The target is a lipocalin family protein from Galbibacter. The site is made mostly of strands and their connecting loops, with hydrophobic, polar and acidic side chains close together. The binder is a 119-residue nanobody, numbered sequentially along its chain, as is the target. All structures and binding effects here are computed, and none has been measured in a lab.

Target sequence: MKRFLFFSLLTLFITFTSCSNDDDGYTPYNQRLIGQWFLTGVTQNGMLTAPDECTSQTYLNFVNLEDVITQSYGKDMNDVCNSTAAEAFKYAVSENLQLVLFDDEEAFNIFDIIDLTGNELTIEDSGNGIQLVFQK

Starting nanobody: QVQLVESGGGLVQPGGSLRLSCAASGFTVSDRHMYWVRQAPGKGPEWLSHMEADDGSTKYTDSVKGRFTISRDNAKNTLYLQMNSLKPDDTAVYYCVAQGKGLLGRMYWGQGTQVTVSS

Here is the predicted structure of the unmutated complex.
Amino acid sequence: MKRFLFFSLLTLFITFTSCSNDDDGYTPYNQRLIGQWFLTGVTQNGMLTAPDECTSQTYLNFVNLEDVITQSYGKDMNDVCNSTAAEAFKYAVSENLQLVLFDDEEAFNIFDIIDLTGNELTIEDSGNGIQLVFQK
Amino acid sequence: QVQLVESGGGLVQPGGSLRLSCAASGFTVSDRHMYWVRQAPGKGPEWLSHMEADDGSTKYTDSVKGRFTISRDNAKNTLYLQMNSLKPDDTAVYYCVAQGKGLLGRMYWGQGTQVTVSS
């Protein structure tokens, strides 16, 4: 039941992209995203700040047209740099320019793509409105 | 395993109130950023409110500000959404969402509970 609801929501977003003409798992955004992107900026309350040397190791690695690996870095309460495990997701880009990361454990993240150039990606976390700037 | 189970939805008349509950297991609700999200038929998800992990500070989208209140009970490991002054436009499936640590932290979604506001 729970997995079918998540798949229904995800299918609704992805299916509209896939059914709306030439967009499928190989959209122009998927091809442009390929590569490893490191965090270079975090925008809160309209102010862009550079991450510290630990947090700047945070990355998105779009390894191909459908798979992405992520890893978050940050300092713990003892000022020691730690990371999550590297996590693998499938990804898709919707017709509304939402980057969706998803897996089979009913976890998925929705980001709005704000800007994408050849070397800079800006996304916004739909849940908290924080913008993340990445460069490759 | 992280699990979130929403309850408390139902049919209510305009102007009425409901309290939604989200029972969490596999983590402590005060350790994660927690969200309420709704999705009306044929629309994308609308992020309504969230509560910060540490200090419990809250934010609301304009459409529900002043009418909805997010809260938590750490002893019961449960998140709540108190919904007052309900309108037909509030009709949707309501989801509880938990986010893990890190700027790219995994977001886990519950199965949702239906709220229908009809005269």

At the start, CDR3 makes most of the contacts, helped by Tyr35 in CDR1 and several framework residues. Each round applies its substitutions to the current lead, the best design up to that point.

## Round 1: R32Y+G102Y

With R32Y+G102Y, computed binding goes up. Binder position 32, in CDR1, has no lasting target contact as either arginine or tyrosine. In CDR3, Gly102 only grazes the target's Ser72, whereas Tyr102 lies against Ser72, Tyr73, Gly74 and Thr84. The binder's Gln99 also gains a hydrogen bond to target Asp125. The ring's added contact area is a plausible cause, though neither substitution is tested alone. Both carry forward.

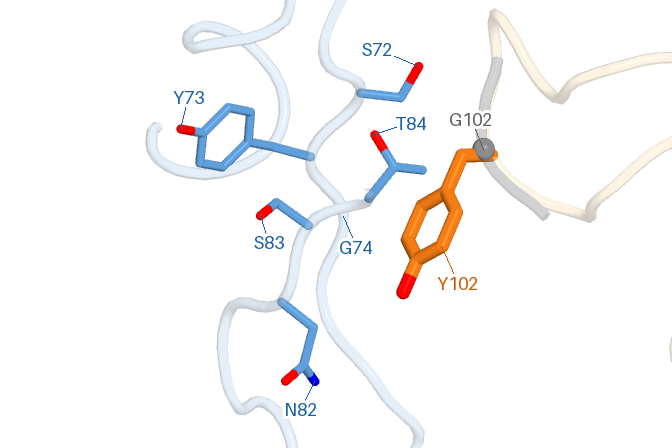
G102Y beside target Ser72, Tyr73, Gly74 and Thr84, with the old side chain in gray, the new one in orange and target residues in blue. Throughout, dashed lines are the polar contacts of just the one model drawn; a bond that most other predictions lack is treated as absent in the text.

## Round 2: Q99T+L103Q

Q99T+L103Q is much less likely to bind, by the model. In the current lead's CDR3, Gln99 hydrogen-bonds to target Asp125 and Leu103 rests on target Leu132. The variant has no reliable placement on the target. Threonine may be too short to reach the aspartate, and glutamine is a polar partner for a leucine, so either could be responsible.

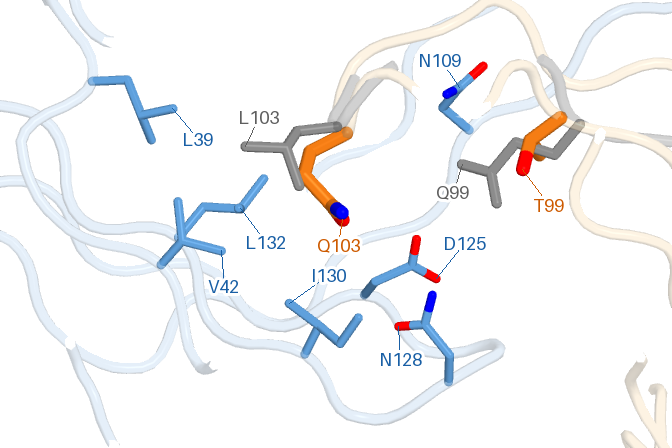
Q99T+L103Q, shown with target Val42, Asp125 and Leu132.

## Round 3: R106G

R106G sends computed binding sharply down. The binder's Arg106, in CDR3, forms salt bridges with target Asp103 and Glu105 and leans on Phe89 and Ala107. With glycine, the model cannot settle on a bound arrangement. Losing both the positive charge and the long side chain probably leaves this acidic patch without a partner.

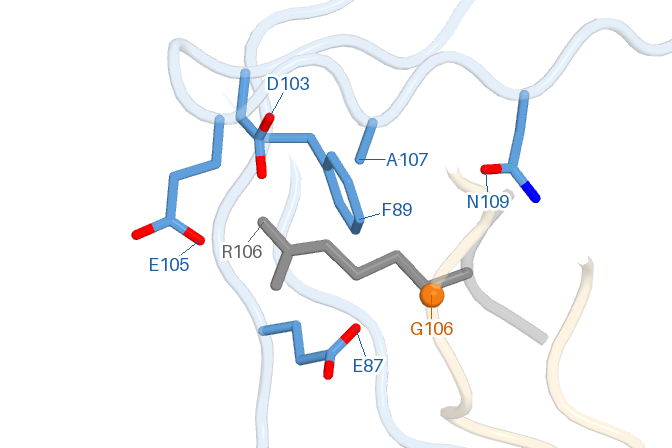
R106G laid onto the earlier design's pose, near target Phe89, Asp103, Glu105 and Ala107.

## Round 4: L103H+L104Y

For L103H+L104Y, computed binding drops steeply. The binder's Leu103 touches target Leu132, while its CDR3 neighbor Leu104 nestles among target Thr58, Leu60, Phe111 and Phe134 and makes a backbone hydrogen bond to Ser72. No dependable complex emerges for the variant. Tyrosine may crowd that largely hydrophobic pocket, but histidine's share of the loss is unknown.

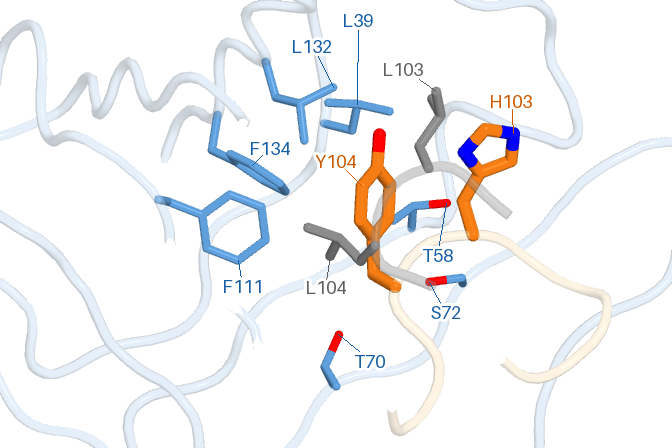
L103H+L104Y among target Thr58, Phe111, Leu132 and Phe134.

## Round 5: E52D

E52D leaves computed binding about level. This CDR2 residue makes no sustained target contact before or after, so shortening it while keeping the charge would be expected to matter little. The binder's Tyr102 picks up a contact with target Ser83, without evident benefit. The current lead keeps Glu52.

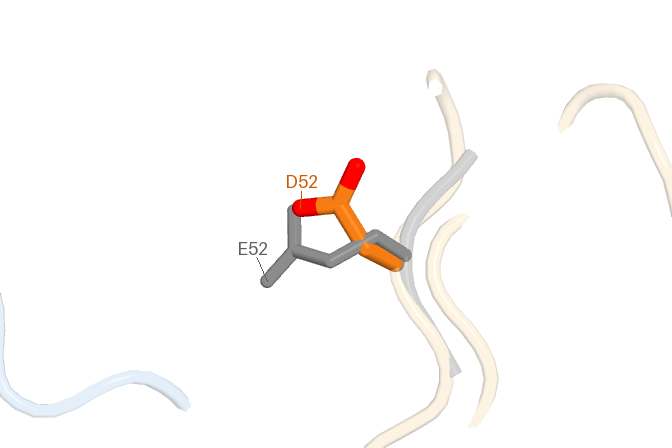
E52D, with no target residue close enough to be drawn.

## Round 6: Y35L+G105L

By the model, Y35L+G105L makes the nanobody far less likely to bind. Its Tyr35 sits against target Gly127, and its Gly105, in CDR3, hydrogen-bonds through the backbone to target Asn109. The variant's position on the target is uncertain. Leucine at 105 could obstruct the close backbone approach that glycine permits, although losing the ring at 35 could also hurt.

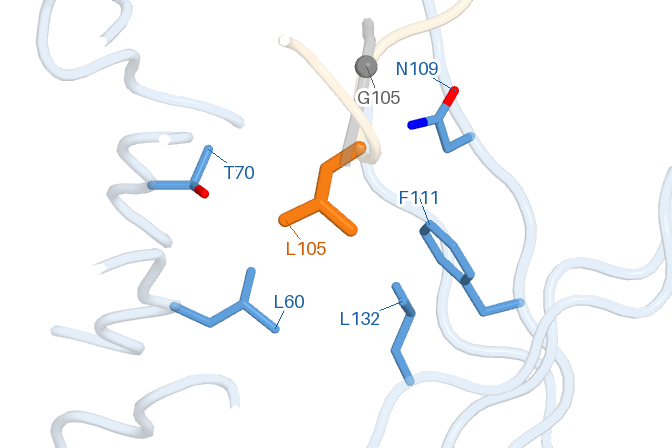
G105L, shown with target Leu60, Asn109 and Phe111.

## Round 7: Y108S

Y108S raises computed binding. At this CDR3 position, tyrosine and serine both just brush target Glu106. Elsewhere, the backbone hydrogen bond to target Ser72 passes from the binder's Leu104 to Leu103, and its Arg106 loses contact with target Phe89. These contacts do not explain the gain, though a smaller residue might let the loop settle more easily. Ser108 joins the current lead.

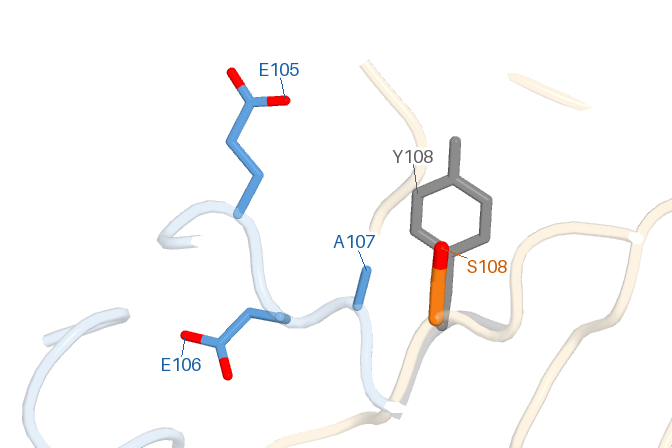
Y108S next to target Glu105, Glu106 and Ala107.

## Round 8: K101N

The K101N variant is more likely to bind, by the model. Neither lysine nor asparagine at this CDR3 position holds a contact with the target, but the surroundings shift. The binder's Tyr102 trades target Gly74 for Ser83, the hydrogen bond to Ser72 returns to binder Leu104, and binder Arg106 loses a salt bridge with target Glu87. The benefit is presumably indirect, perhaps through loop shape. Asn101 carries forward.

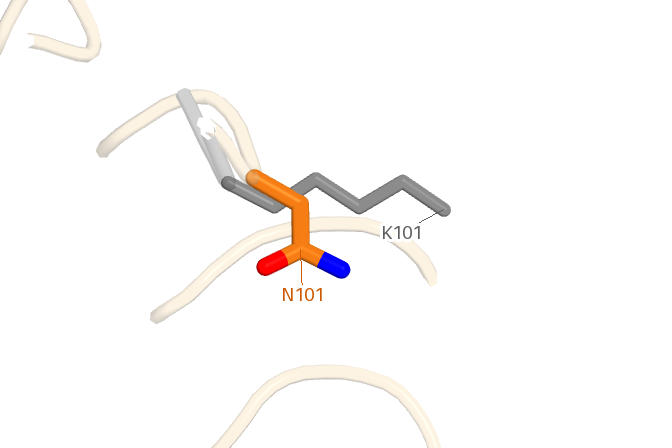
K101N, with no target residue near enough to appear.

## Round 9: H50P

Computed binding falls a long way with H50P. The binder's His50, in CDR2, only skims target Gly127 and Asn128, and proline still skims Gly127. So small a contact change hardly accounts for the loss. Proline restricts the backbone and lacks an amide hydrogen, so it may disturb the nanobody's own structure.

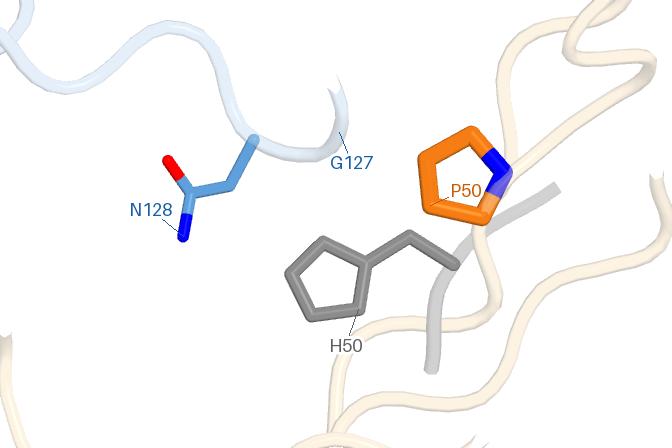
H50P beside target Gly127 and Asn128.

## Round 10: L104I

L104I is far less likely to bind, by the model. In the current lead, Leu104 contacts target Thr58, Leu60, Phe111, Leu132 and Phe134, with its backbone bonded to Ser72. Isoleucine yields no trustworthy bound structure. It matches leucine in size and is similarly hydrophobic, but branches closer to the backbone, which suggests that this spot is selective about shape.

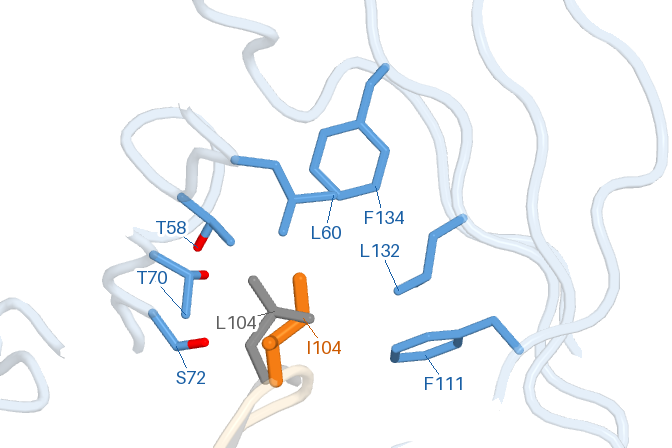
L104I among target Thr58, Leu60, Phe111, Leu132 and Phe134.

## Round 11: Y102G+M107R

Y102G+M107R brings a large fall in computed binding. Returning binder position 102 to glycine gives up the ring's contacts with target Ser72, Tyr73, Ser83 and Thr84, leaving a faint touch on Ser72. Further along CDR3, Arg107 preserves methionine's backbone hydrogen bonds to target Phe108 and Asn109, still lies against Asn109, and adds a salt bridge to Asp125.

Meanwhile, binder Gln99 loses its bond to that aspartate, and binder Leu104 loses target Leu132. The new salt bridge and a few gains elsewhere apparently cannot compensate, but the blame cannot be divided between the two substitutions.

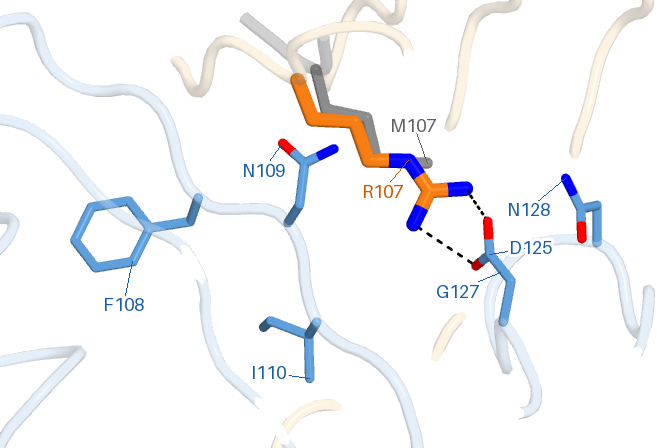
M107R, shown with target Phe108, Asn109 and Asp125.

## Round 12: Y102W+L104F

With Y102W+L104F, the model finds binding much less likely. The binder's Tyr102 covers the target surface around Ser72 and Thr84, and Leu104 occupies the pocket by target Phe111 and Phe134. With both enlarged, the complex cannot be placed with any assurance. Crowding at 104 would agree with the isoleucine result, while tryptophan's own effect remains open.

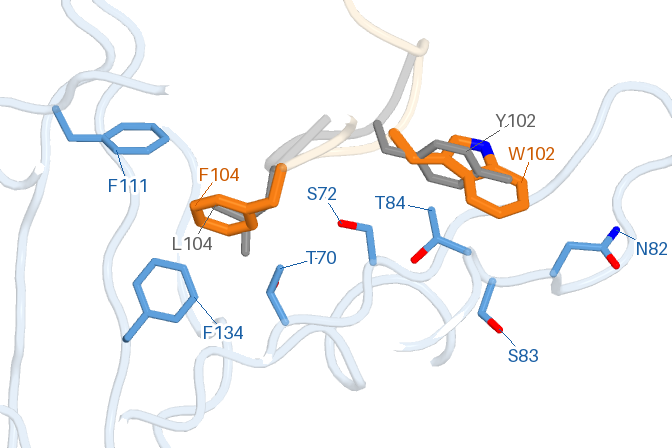
Y102W+L104F near target Ser72, Thr84, Phe111 and Phe134.

## Round 13: M107S

M107S cuts computed binding heavily. The binder's Met107 hydrogen-bonds through its backbone to target Phe108 and Asn109 and rests against Asn109, whereas serine scarcely reaches either. Binder Gln99, Leu103 and Leu104 also lose contact with target Asp125, Val42 and Leu132, respectively. Despite small gains elsewhere, this suggests that methionine helps seat the whole loop.

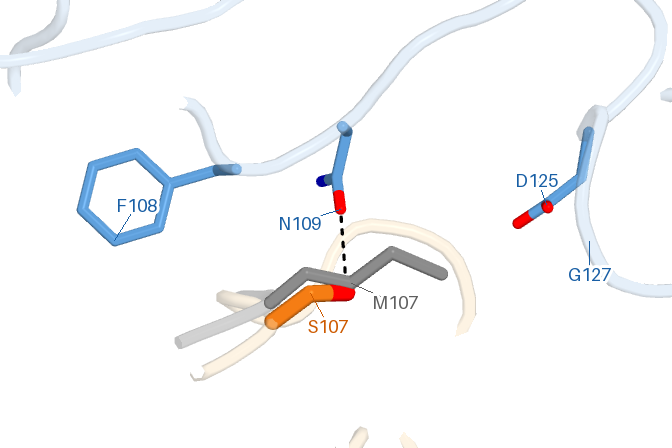
M107S beside target Phe108 and Asn109.

## Round 14: R106S

Computed binding goes far down with R106S. The binder's Arg106 pairs with target Asp103 and Glu105 and touches Ala107, and without it no convincing complex forms in the model. Serine can hydrogen-bond but offers neither charge nor reach, which is probably why it fares as poorly as glycine.

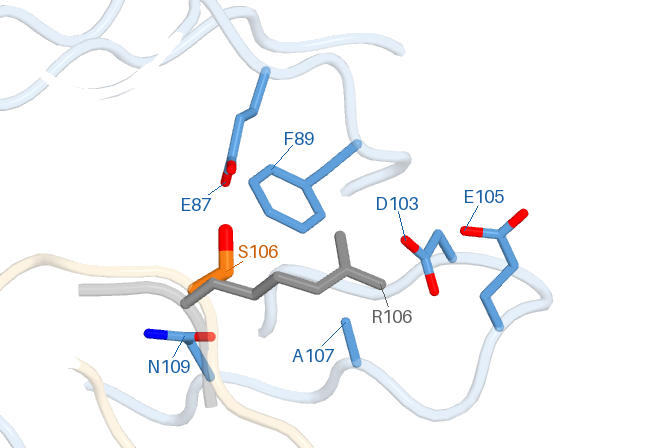
R106S superimposed on the earlier design's pose, near target Asp103, Glu105 and Ala107.

## Round 15: S108F

S108F makes the design much less likely to bind, by the model. The binder's Ser108 is hardly in contact with target Glu106, while phenylalanine presses against target Ala107. Binder Arg106 regains target Phe89, and binder Leu103 loses target Val42. Added contact thus brings no predicted benefit. Since serine also outperforms tyrosine here, an aromatic ring may interfere with how the loop sits.

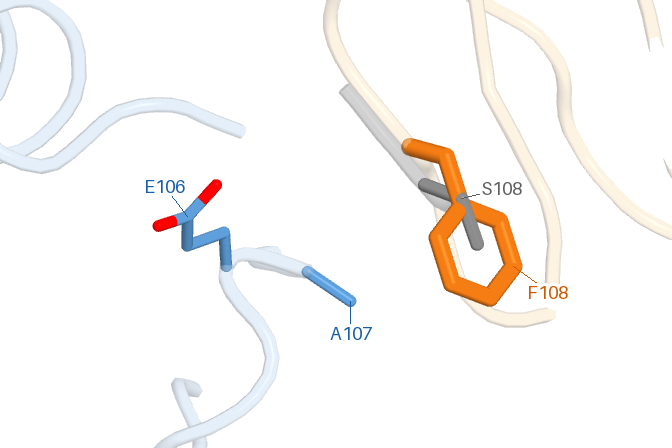
S108F next to target Glu106 and Ala107.

## Round 16: G105S+R106S

G105S+R106S lowers computed binding drastically. The binder's Gly105 bonds to target Asn109 and Arg106 to the acidic pair Asp103 and Glu105, but the double variant has no well-defined binding position. R106S causes a large loss by itself, so this round says little about serine at 105.

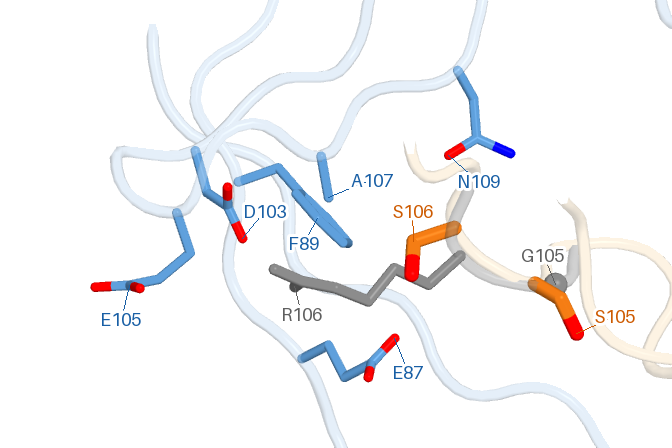
G105S+R106S, shown with target Asp103, Glu105 and Asn109.

## Round 17: M107A

Under M107A, computed binding is well down. Alanine keeps the binder's backbone hydrogen bonds to target Phe108 and Asn109 but no longer lies against Asn109. As with serine, the contacts to target Asp125, Val42 and Leu132 made by neighboring binder residues are lost. The backbone bonds alone seem insufficient, which points to a supporting role for the methionine side chain.

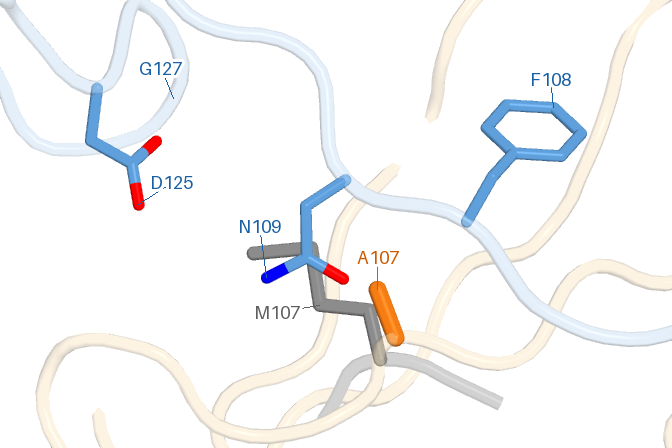
M107A beside target Phe108 and Asn109.

## Round 18: L103Y

L103Y is about as likely to bind as the current lead, by the model. The binder's Leu103 touches target Val42 and Leu132, and tyrosine keeps both while reaching Thr55 and Ile130. Binder Tyr102 regains target Gly74, but Leu104 loses its hydrogen bond to target Ser72 and its contact with Leu132. The gains and losses may cancel. Leu103 stays.

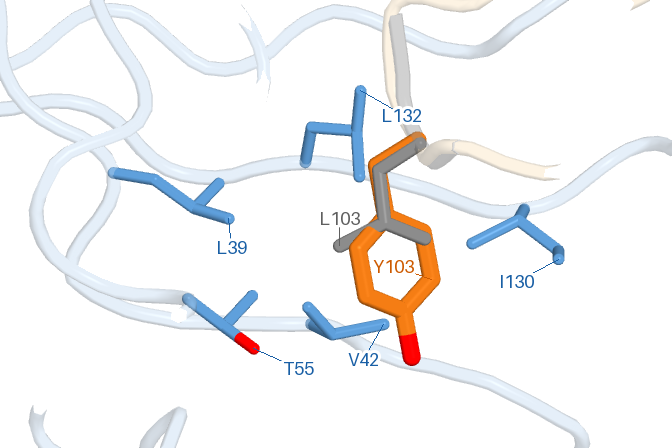
L103Y among target Val42, Thr55, Ile130 and Leu132.

## The best design and what the target wants

The best design is the one from round 8, carrying R32Y+K101N+G102Y+Y108S. It is far more likely to bind than the starting nanobody, by the model, and its interface is predicted with confidence.

Final nanobody: QVQLVESGGGLVQPGGSLRLSCAASGFTVSDYHMYWVRQAPGKGPEWLSHMEADDGSTKYTDSVKGRFTISRDNAKNTLYLQMNSLKPDDTAVYYCVAQGNYLLGRMSWGQGTQVTVSS

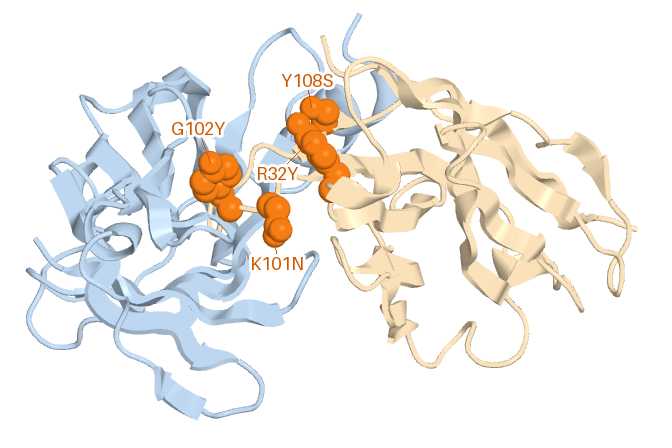
The whole final complex, with the target in pale blue, the binder in pale orange and side chains that differ from the start as orange spheres.

The predictions favor an interface carried by CDR3, with three side chains standing out. Binder position 104 wants leucine for the pocket around target Leu60, Phe111 and Phe134, where even isoleucine fares badly. Position 106 wants a long, positive side chain, here arginine, facing target Asp103 and Glu105. Position 107 favors methionine against target Asn109, with its backbone bonded to Phe108 and Asn109.

Around these, the predictions favor tyrosine at binder position 102, over the target's Ser72 and Thr84, and retaining Gln99, Gly105 and Tyr35, although all four were changed only in pairs, as was the non-contacting residue 32. Position 103 accepts leucine or tyrosine against target Val42 and Leu132. Serine at 108 and asparagine at 101 improve computed binding with little or no direct contact. Framework residues Trp47 and Trp109 also touch the target but were never varied.

The model argues against reshaping the binder's Leu104, small residues at 106 or 107, aromatic rings at 108 and proline at 50. Extra contacts appear worthwhile only when the rest of CDR3 stays seated.